# Redesigning an antibody Fv against a Terrabacteria cyclase

The target is a cyclase, or possibly one domain of it, from the Terrabacteria group: MTFMLTRIQVGDYDAWKPMFDKDEPGARGSAKGYRILRSVDNPGEVTLLIEFASVDDAKVGRERLLASGVLDRFADKDLPKIVEEAEAHTY

The starting Fv is: VH: QVQLQQPGAELVRPGASVKLSCKASGYTLTYGAMNWFKQRPDQGLEWIGRISPLSGNTHYNQKFKDKAILTVDRSSSTAYMQLSSLTSEDSAVYYCTRLPFDEELGTSTFYWGQGTSVTVSS VL: DVVMTQTPLSLPVSLGDQASISCRSSQTFPEEYEDLFLHWYLQKPGQSPKLLIYKISNRFSGVPDRFSGSGSGTDFTLKISRVEAEDLGVYFCSQLLEIPLTFGGGTKLEIK

Backbone model:
Amino acid sequence: MTFMLTRIQVGDYDAWKPMFDKDEPGARGSAKGYRILRSVDNPGEVTLLIEFASVDDAKVGRERLLASGVLDRFADKDLPKIVEEAEAHTY
Amino acid sequence: QVQLQQPGAELVRPGASVKLSCKASGYTLTYGAMNWFKQRPDQGLEWIGRISPLSGNTHYNQKFKDKAILTVDRSSSTAYMQLSSLTSEDSAVYYCTRLPFDEELGTSTFYWGQGTSVTVSS
Amino acid sequence: DVVMTQTPLSLPVSLGDQASISCRSSQTFPEEYEDLFLHWYLQKPGQSPKLLIYKISNRFSGVPDRFSGSGSGTDFTLKISRVEAEDLGVYFCSQLLEIPLTFGGGTKLEIK
């Protein structure tokens, strides 16, 4: 599985979530799905896992996200990384 | 074909404000940001800020946060930049442009507007 | 802010010469983003800047193959293998990843 991984301190999750849903940049146009993970100790911090069919599709999504300016207002963030699942286990 | 239309020149008085337009033609403003740059003679390009046309969200270079206000009118496909409290330091050519980040548009040339020459004089 | 430093400021050449323009960033970019937003532009007198090379080394549509870009880390180079009259003007490098977006100060390519 290929993911775009992004960590953002969004502050007010409920204020941020509608903007995520709109996908103004078109960053999820070819995505297969996503997970939104919220920090337990800091619920305004989100980690986004956006699944794509390929690394190339994920790179297109990342380029759109970075060029759109929608991340500009977040000072506390990690820029999006493209990652692949190396291993998954269920215990 | 010109895709971003800017007026050629504006002559303004010190202390006044001016609102510069950047009209997109031949396509709808949807993806990417509209960026604005300042270029003075013999100086490089300075980024003023950008605006997302769908949300209206803006981000400004700190140097220009008290000088420039960016807006978009999606119904007319026009971006605007208002410059306030003009001084001789604001005399420059101002460009609007969409930068080449969106591979989905693949074959499209992202054009810079032709620029608006702002002259601040008494 | 990321400062982009171009050298030389002025590059006098004869037609047919090779030309080389250097651009240095004040910081490295993370390796996975390094090439995404490093571009070169040409601005001719009275015109707006035009995209020449994108993502360090890719020629934009219609750009002749005598133009090439290269580099990594903090050091980037634009080369013109045989300068023609249409190549004269001011060349800018840019980084469009970190806000504020920044351009180099420009290199004027001109006839000796």
């Amino acid at each position: 599985m290929t993911f775009m991984l992004t960590r953002i301190q969004v502050g007010d999750y409920d204020a941020w979530k509608p903007m995520f849903d709109k996908d103004e940049p078109g960053a999820r146009g070819s995505a297969k799905g996503y997970r939104i993970l919220r920090s337990v100790d800091n619920p305004g911090e989100v980690t986004l896992l956006i699944e794509f069919a390929s690394v190339d599709d994920a790179k297109v999504g990342r380029e759109r996200l970075l060029a759109s300016g929608v991340l500009d207002r977040f000072a506390d963030k990690d820029l999006p990384k493209i990652v692949e699942e190396a291993e998954a286990h269920t215990y | 074909q010109v895709q971003l239309q800017q007026p050629g020149a504006e002559l303004v008085r010190p202390g006044a404000s001016v609102k510069l337009s950047c009209k997109a033609s031949g396509y709808t403003l949807t993806y990417g940001a509209m960026n604005w740059f300042k270029q003075r003679p013999d100086q490089g390009l300075e980024w003023i800020g950008r605006i997302s046309p769908l949300s209206g969200n803006t981000h400004y270079n700190q140097k220009f946060k008290d000088k420039a206000i960016l807006t978009v009118d999606r119904s007319s496909s026009t971006a605007y930049m208002q410059l306030s409290s003009l001084t001789s330091e604001d005399s420059a050519v101002y460009y609007c442009t969409r930068l080449p980040f969106d591979e989905e548009l693949g074959t499209s040339t992202f054009y810079w507007g032709q620029g608006t020459s702002v002259t601040v004089s008494s | 802010d990321v400062v982009m430093t171009q050298t030389p400021l002025s590059l006098p050449v004869s037609l047919g010469d090779q030309a080389s323009i250097s651009c240095r960033s004040s910081q490295t970019f993370p390796e996975e983003y390094e090439d995404l937003f490093l571009h070169w532009y040409l601005q001719k007198p009275g015109q707006s800047p035009k995209l020449l090379i994108y993502k360090i080394s890719n020629r934009f549509s219609g750009v002749p193959d005598r133009f090439s870009g290269s580099g990594s880390g903090t050091d980037f180079t634009l080369k013109i293998s045989r300068v023609e009259a249409e190549d004269l003007g001011v060349y800018f490098c840019s980084q469009l990843l970190e806000i504020p977006l920044t351009f180099g100060g420009g290199t004027k390519l001109e006839i000796k």

The site centres on a target helix carrying Arg62, Glu63, Arg64, Leu66, Ala67 and Ser68. Around it lie loop residues Glu24 to Gly26, Gly69 to Arg73, and Leu79 and Pro80. Binder residues are marked VH or VL and numbered sequentially along each chain, not by an antibody scheme.

All structures and binding outcomes here are computed, not measured. Each variant is compared with the parent sequence, meaning the best design so far.

## 1. VH Tyr31→His/Arg50→Phe

VH Tyr31, in CDR-H1, rests on target Pro25. VH Arg50, in CDR-H2, lies against target Gly69 and forms a salt bridge with Asp72.

When both replacements are applied, binding is predicted to weaken sharply, and the parent sequence stays. The variant has no reliable pose to inspect. Phenylalanine cannot pair with an aspartate, and histidine offers a proline less ring surface, so either could be responsible.

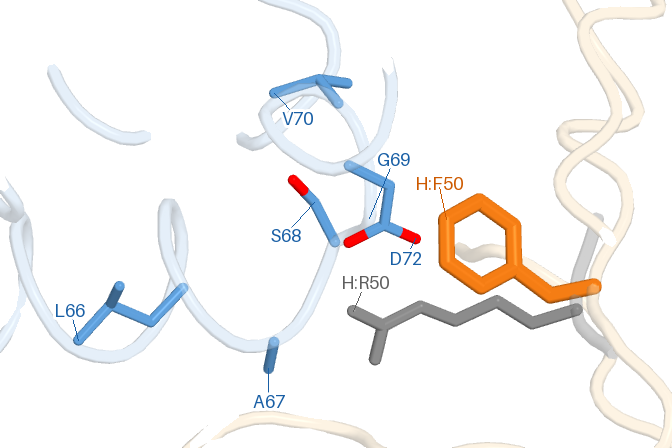
VH Arg50→Phe, laid onto the parent's pose near target Gly69 and Asp72, with the old side chain gray, the new one orange and target residues blue. These views use one predicted model apiece and draw its polar contacts as dashes; the description keeps to bonds found in a majority of the models.

## 2. VH Phe101→Lys with VL Tyr33→Leu

VH Phe101, in CDR-H3, contacts target Ala67. VL Tyr33, in CDR-L1, lies against target Arg62, Leu79 and Pro80 and hydrogen-bonds to the backbone of the last two.

Carrying this pair, the binder is impaired in predicted binding, so neither is kept. Its placement is again uncertain. Losing two aromatic rings plausibly costs packing, and leucine has no hydroxyl to offer the target backbone.

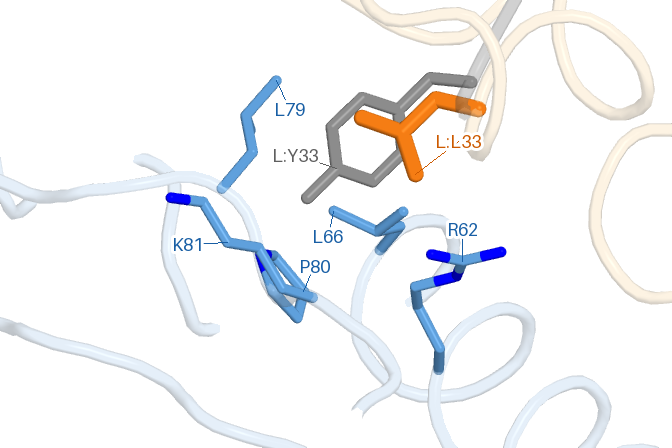
VL Tyr33→Leu beside target Arg62, Leu79 and Pro80.

## 3. VH Ser52→Ala/Asn57→Tyr

Both positions are in CDR-H2. VH Ser52 hydrogen-bonds to target Glu24, while VH Asn57 only grazes Met19.

It would seem that these replacements leave predicted affinity higher, and the variant becomes the parent sequence. VH Tyr57 lies against target Met19 and Arg73, while VH Ala52 brushes Glu24, Ser68 and Val70. An aromatic face suits both methionine and arginine, which may outweigh losing the serine's hydrogen bond and a salt bridge from VH Glu104 to target Arg64.

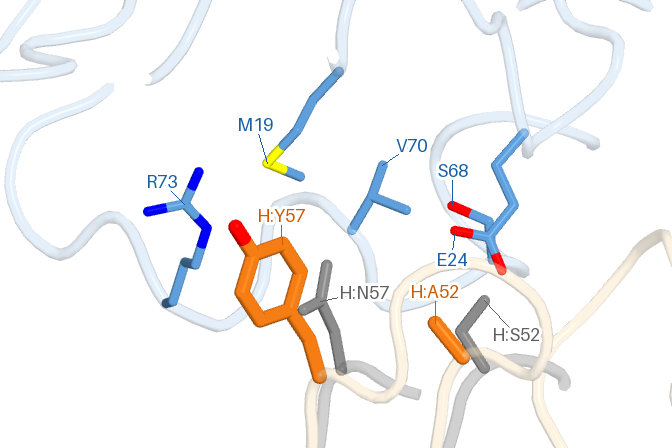
VH Asn57→Tyr/Ser52→Ala among target Met19, Glu24, Val70 and Arg73.

## 4. VH Tyr31→Gln with VL Leu97→Phe

VH Tyr31 now covers target Pro25 and Gly26. VL Leu97, in CDR-L3, meets target Leu79.

The prediction is that this pair makes the binder bind much worse, and it is dropped. No dependable pose emerges. Flexible, polar glutamine may be a poor substitute for a ring on the proline-glycine loop, or phenylalanine may crowd Leu79.

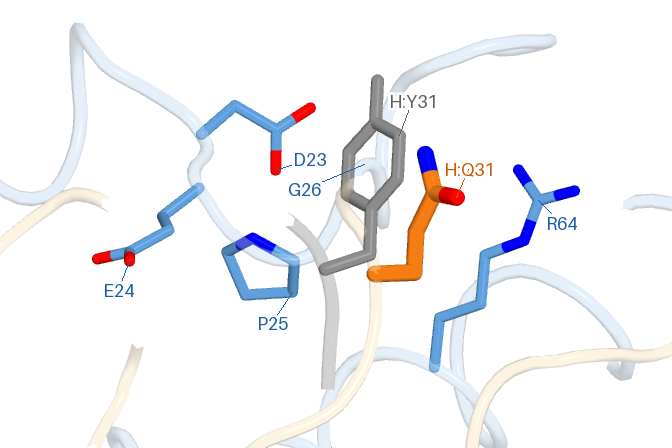
VH Tyr31→Gln beside target Pro25 and Gly26.

## 5. VH Tyr31→Gln/Ala52→Asn

VH Tyr31 sits on target Pro25 and Gly26, and VH Ala52 lightly touches Glu24, Ser68 and Val70.

The computed outcome is a large loss of binding, with no trustworthy pose, so the parent sequence stands. Every variant lacking VH Tyr31 has fared this way. That suggests the tyrosine matters, although it is never replaced alone.

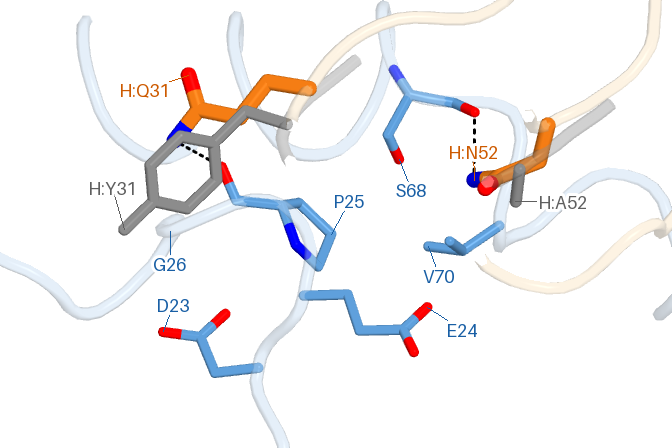
VH Tyr31→Gln/Ala52→Asn near target Glu24, Pro25, Gly26 and Val70.

## 6. VH Leu99→Met/Thr109→Ile with VL Glu98→Leu

In CDR-H3, VH Leu99 contacts target Ala67. Neither VH Thr109 in that loop nor VL Glu98 in CDR-L3 touches the target consistently.

These replacements improve predicted binding, and all three are carried forward. VH Met99 stays on Ala67, VH Ile109 has no stable contact, and VL Leu98 just reaches Leu79.

The clearer changes are nearby. VH Thr107 and the backbone of VH Ser108 gain hydrogen bonds to target Glu63, and VH Phe101 gains Val60, though VL Tyr33 loses its bond to the Leu79 backbone. CDR-H3 may be settling better against the helix, but no single replacement can be credited.

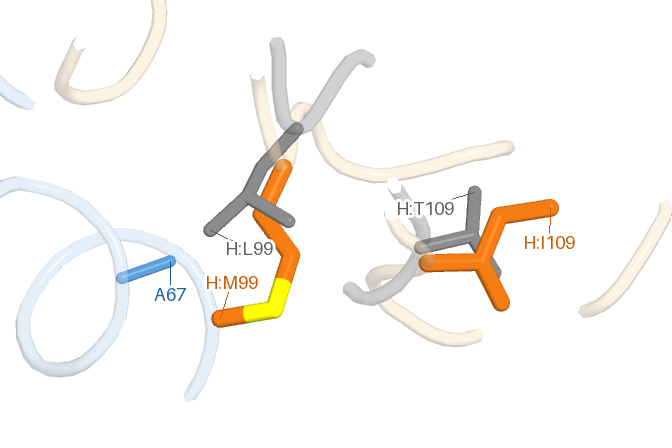
VH Leu99→Met/Thr109→Ile with target Ala67.

## 7. VH Leu54→Tyr/Phe101→Tyr with VL Leu36→Asp

VH Leu54, in CDR-H2, contacts target Glu24 and hydrogen-bonds to it through its backbone. VH Phe101 covers target Val60 and Glu63, and VL Leu36, in CDR-L1, also leans on Glu63.

With these applied, binding should weaken greatly, so none is kept. Both tyrosines retain the packing, but the backbone bond at VH 54 goes, and VL Asp36 puts a negative charge beside Glu63. The bonds from VH Thr107 and Ser108 to that glutamate vanish, as does VH Met99's contact with Ala67. Repulsion is a likely contributor.

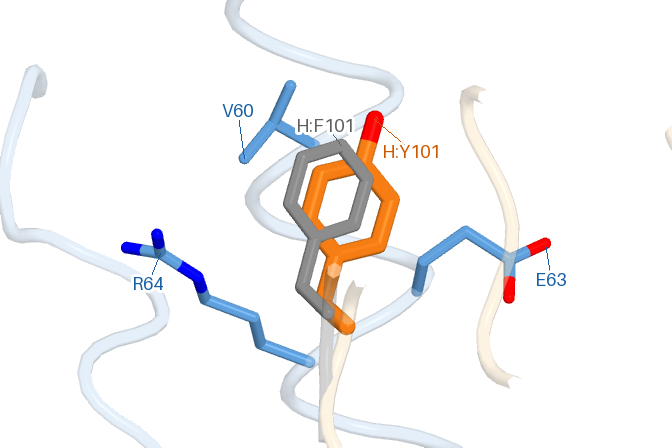
VH Phe101→Tyr beside target Val60, Glu63 and Arg64.

## 8. VH Gly32→Asn/His59→Gln

VH Gly32, in CDR-H1, skims target Ala67 and Ser68. VH His59, in CDR-H2, rests against Asp72.

Carrying these, the binder is severely impaired in modelled binding, and the parent sequence is retained. Without a credible pose, the cause is unclear. Asparagine may be too bulky so near the helix, or glutamine may fit Asp72 less well than the histidine ring.

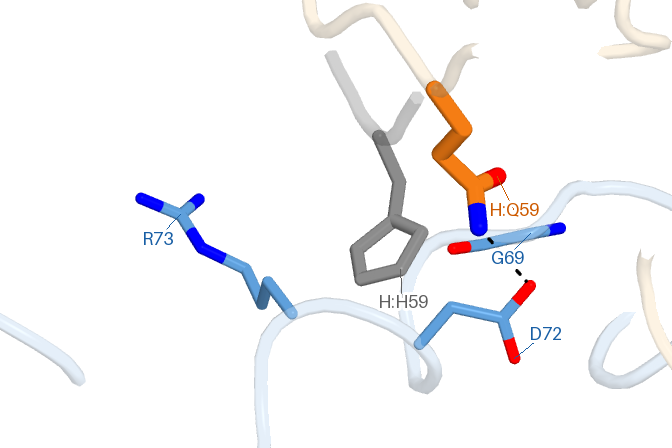
VH His59→Gln near target Gly69, Asp72 and Arg73.

## 9. VH Tyr57→Glu/Thr107→Ser with VL Tyr33→Ile

VH Tyr57 lies on target Arg73, and VH Thr107 hydrogen-bonds to Glu63. VL Tyr33 spans target Arg62, Leu66, Leu79 and Pro80, bonding to the Pro80 backbone.

This combination appears to leave predicted affinity far lower and is discarded. VH Glu57 forms a salt bridge with Arg73, and VH Ser107 still bonds to Glu63. However, VL Ile33 reaches only Arg62 and Leu79, and VH Ala33 loses its hold on target Ala67 and Ser68. An exposed salt bridge probably cannot repay so much lost packing.

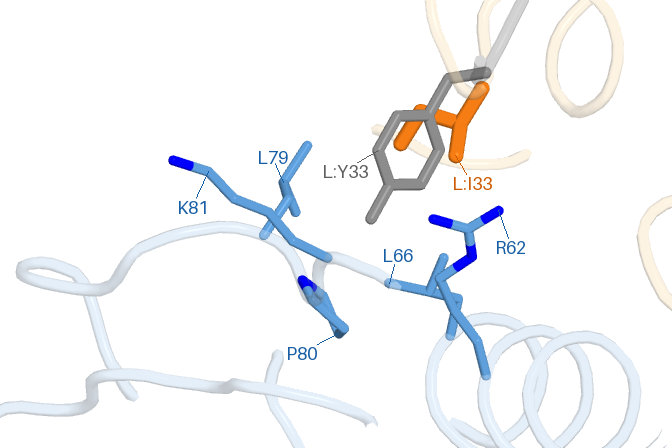
VL Tyr33→Ile among target Arg62, Leu66, Leu79 and Pro80.

## 10. VH Ser55→Arg with VL Tyr33→Leu/Leu98→Val

VH Ser55, in CDR-H2, hydrogen-bonds to target Glu24 through both side chain and backbone. VL Tyr33 sits between target Arg62, Leu66, Leu79 and Pro80, and VL Leu98 grazes Leu79.

The model has this variant binding much worse, so it is set aside. VH Arg55 only brushes Glu24 and its surroundings, forming no salt bridge, and VL Val98 has no consistent contact. VL Leu33, like isoleucine, misses Leu66 and Pro80. Aliphatic side chains seem to lack the reach this position needs, though the other replacements may share the blame.

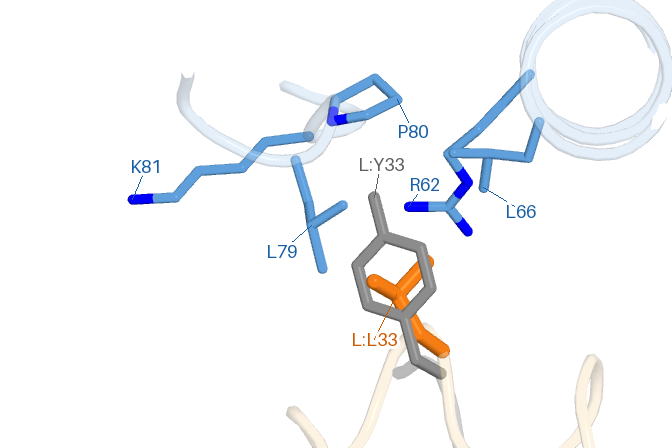
VL Tyr33→Leu with target Arg62, Leu66, Leu79 and Pro80.

## 11. VH Ala33→Gly/Thr107→Val

VH Ala33, in CDR-H1, touches target Ser68 and shares a backbone-to-backbone hydrogen bond with Ala67. VH Thr107 bonds to Glu63.

The predicted outcome is essentially no change in binding, and the parent sequence stays. Both new residues make only faint contact, and VL Tyr33 slips off target Leu66. Gains elsewhere may compensate: VH Phe101 reaches Arg64, VL Leu97 meets Leu79, and VL Tyr33 bonds to the Leu79 backbone again.

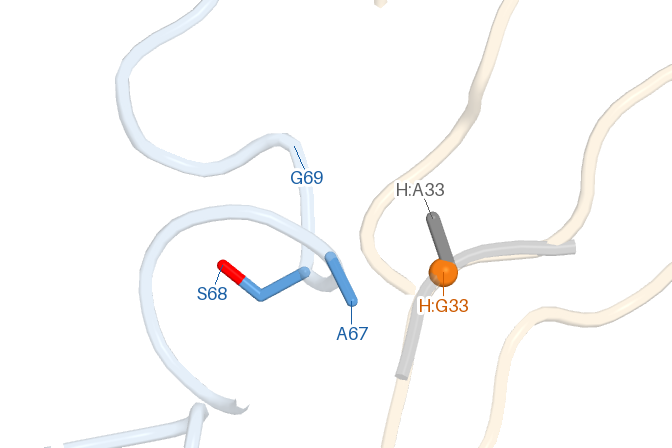
VH Ala33→Gly beside target Ala67, Ser68 and Gly69.

## 12. VH Ala52→Leu/Ser55→Asp

VH Ala52 sits loosely by target Glu24, Ser68 and Val70, while VH Ser55 hydrogen-bonds to Glu24.

The pair has little effect on computed binding and is not adopted. VH Leu52 nestles against Val70, and VH Asp55 trades Glu24 for a salt bridge with Arg73. VH Ala33's backbone bond shifts from Ala67 to Ser68, and VH Arg50 leaves Gly69. This looks like an even exchange, and it shows that VH 52 can take a larger side chain.

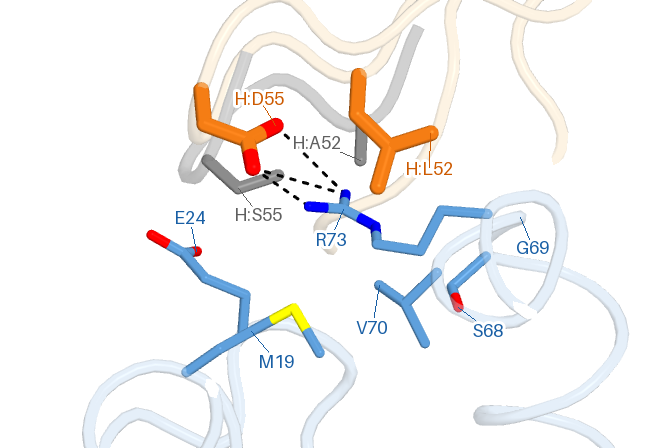
VH Ala52→Leu/Ser55→Asp among target Glu24, Val70 and Arg73.

## 13. VH Tyr57→Asn/Phe101→Tyr

VH Tyr57 rests on target Arg73, and VH Phe101 on Val60 and Glu63.

Once these are applied, binding is expected to weaken drastically, so the parent sequence holds. VH Asn57 scarcely reaches Met19 or Arg73, and VH Ala33 loses its bond to Ala67. VH Tyr101 keeps the old contacts. The missing ring at VH 57 is the more visible explanation, but both variants with VH Tyr101 fare badly, so its hydroxyl may also be unwelcome.

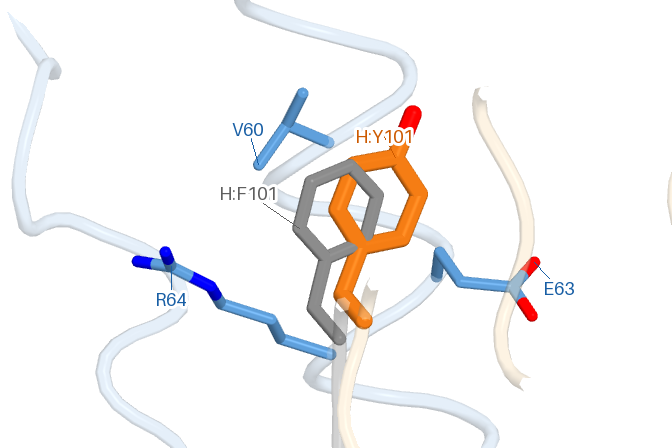
VH Phe101→Tyr with target Val60, Glu63 and Arg64.

## 14. VH Gly32→Ser/Leu54→Ala

VH Gly32 lies just within reach of target Ala67 and Ser68. VH Leu54 contacts Glu24 and bonds to it through its backbone.

Carrying both, the binder is improved in predicted binding and becomes the parent sequence. VH Ser32 touches as lightly as glycine did, while VH Ala54 contacts both Glu24 and Pro25. VH Thr30 now meets Glu24 and hydrogen-bonds to its backbone, and VH Ala52 settles on Gly69.

The backbone bonds from VH 54 and 55 to Glu24 disappear, along with VH Ala33's contact with Ser68 and VH Arg50's with Gly69. A smaller side chain at VH 54 may let the Glu24 loop seat better, though the serine could contribute too.

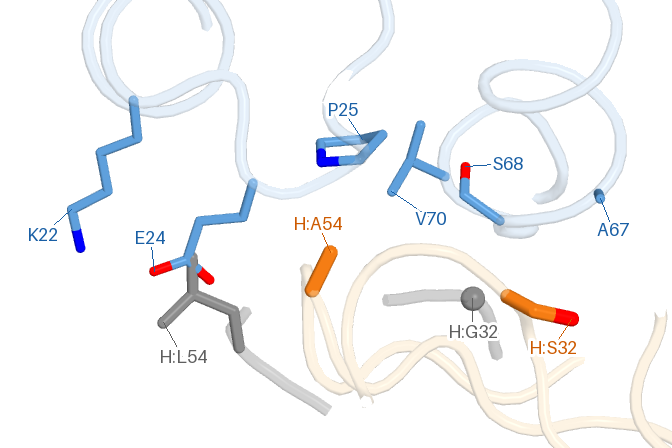
VH Leu54→Ala/Gly32→Ser near target Glu24, Pro25, Ala67 and Ser68.

## 15. VH Ala54→Gly/Ser55→Asn/Tyr57→Asn

VH Ala54 contacts target Glu24 and Pro25, VH Ser55 now only brushes Met19 and Val70, and VH Tyr57 covers Arg73.

It seems these replacements leave predicted affinity much lower, and they are not kept. All three new residues make only glancing contact. VH Thr30 lets go of Glu24, and VH Tyr31 of Arg64. Removing both the methyl group and the ring probably leaves CDR-H2 too little to pack with.

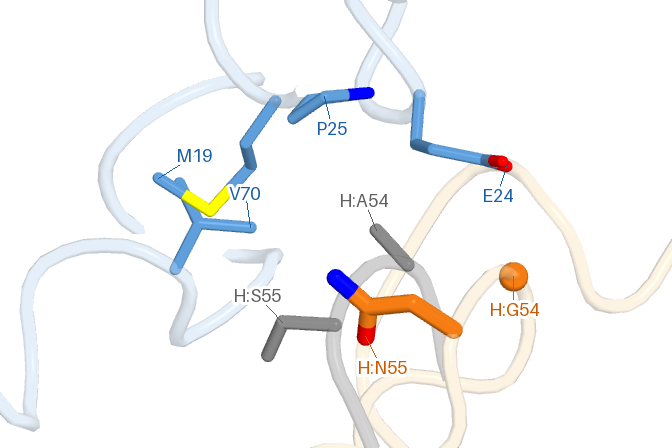
VH Ala54→Gly/Ser55→Asn near target Met19, Glu24, Pro25 and Val70.

## The best design and what this target wants

Variant 14 is the best overall, with a confidently modelled interface and far better predicted binding than the start. It carries VH Gly32→Ser/Ser52→Ala/Leu54→Ala/Asn57→Tyr/Leu99→Met/Thr109→Ile and VL Glu98→Leu.

Its sequence is: VH: QVQLQQPGAELVRPGASVKLSCKASGYTLTYSAMNWFKQRPDQGLEWIGRIAPASGYTHYNQKFKDKAILTVDRSSSTAYMQLSSLTSEDSAVYYCTRMPFDEELGTSIFYWGQGTSVTVSS VL: DVVMTQTPLSLPVSLGDQASISCRSSQTFPEEYEDLFLHWYLQKPGQSPKLLIYKISNRFSGVPDRFSGSGSGTDFTLKISRVEAEDLGVYFCSQLLLIPLTFGGGTKLEIK

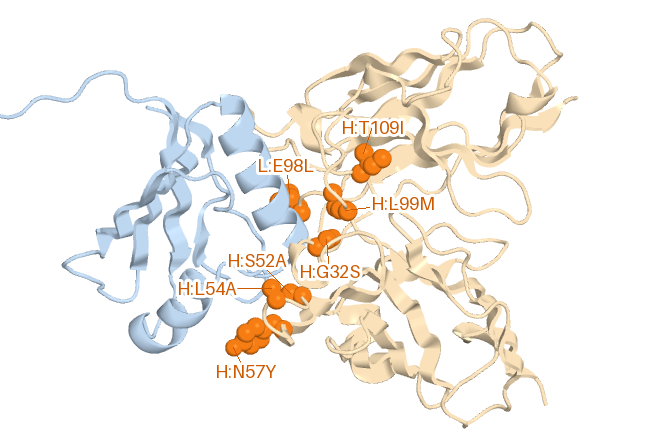
The final complex, with the target pale blue, the binder pale orange and side chains that differ from the start as orange spheres.

The predictions favor aromatic rings at four positions. VH Tyr31 covers target Pro25, Gly26 and Arg64, VH Tyr57 covers Arg73, and VH Phe101 covers Val60 and Glu63. VL Tyr33 spans Arg62, Leu66, Leu79 and Pro80 and bonds to the Pro80 backbone. Every variant replacing one of these has weaker predicted binding, though always alongside other replacements.

The target's acidic residues appear to want positive or hydrogen-bonding partners. Asp72 pairs with VH Arg50, flanked by VH His59 and VL Ile99. Glu24 pairs with VH framework Arg74 and contacts VH Thr30. Glu63 bonds to VH Thr107 and Ser108, although the threonine is dispensable in one variant.

Elsewhere the models favor nonpolar fit: VH Met99 on target Ala67, VL Leu97 on Leu79, alanine or leucine at VH 52 by Val70, and alanine at VH 54 by Glu24 and Pro25. They argue against putting an acid at VL 36 beside Glu63, stripping CDR-H2 of its packing side chains, or giving up a well-seated ring for a salt bridge.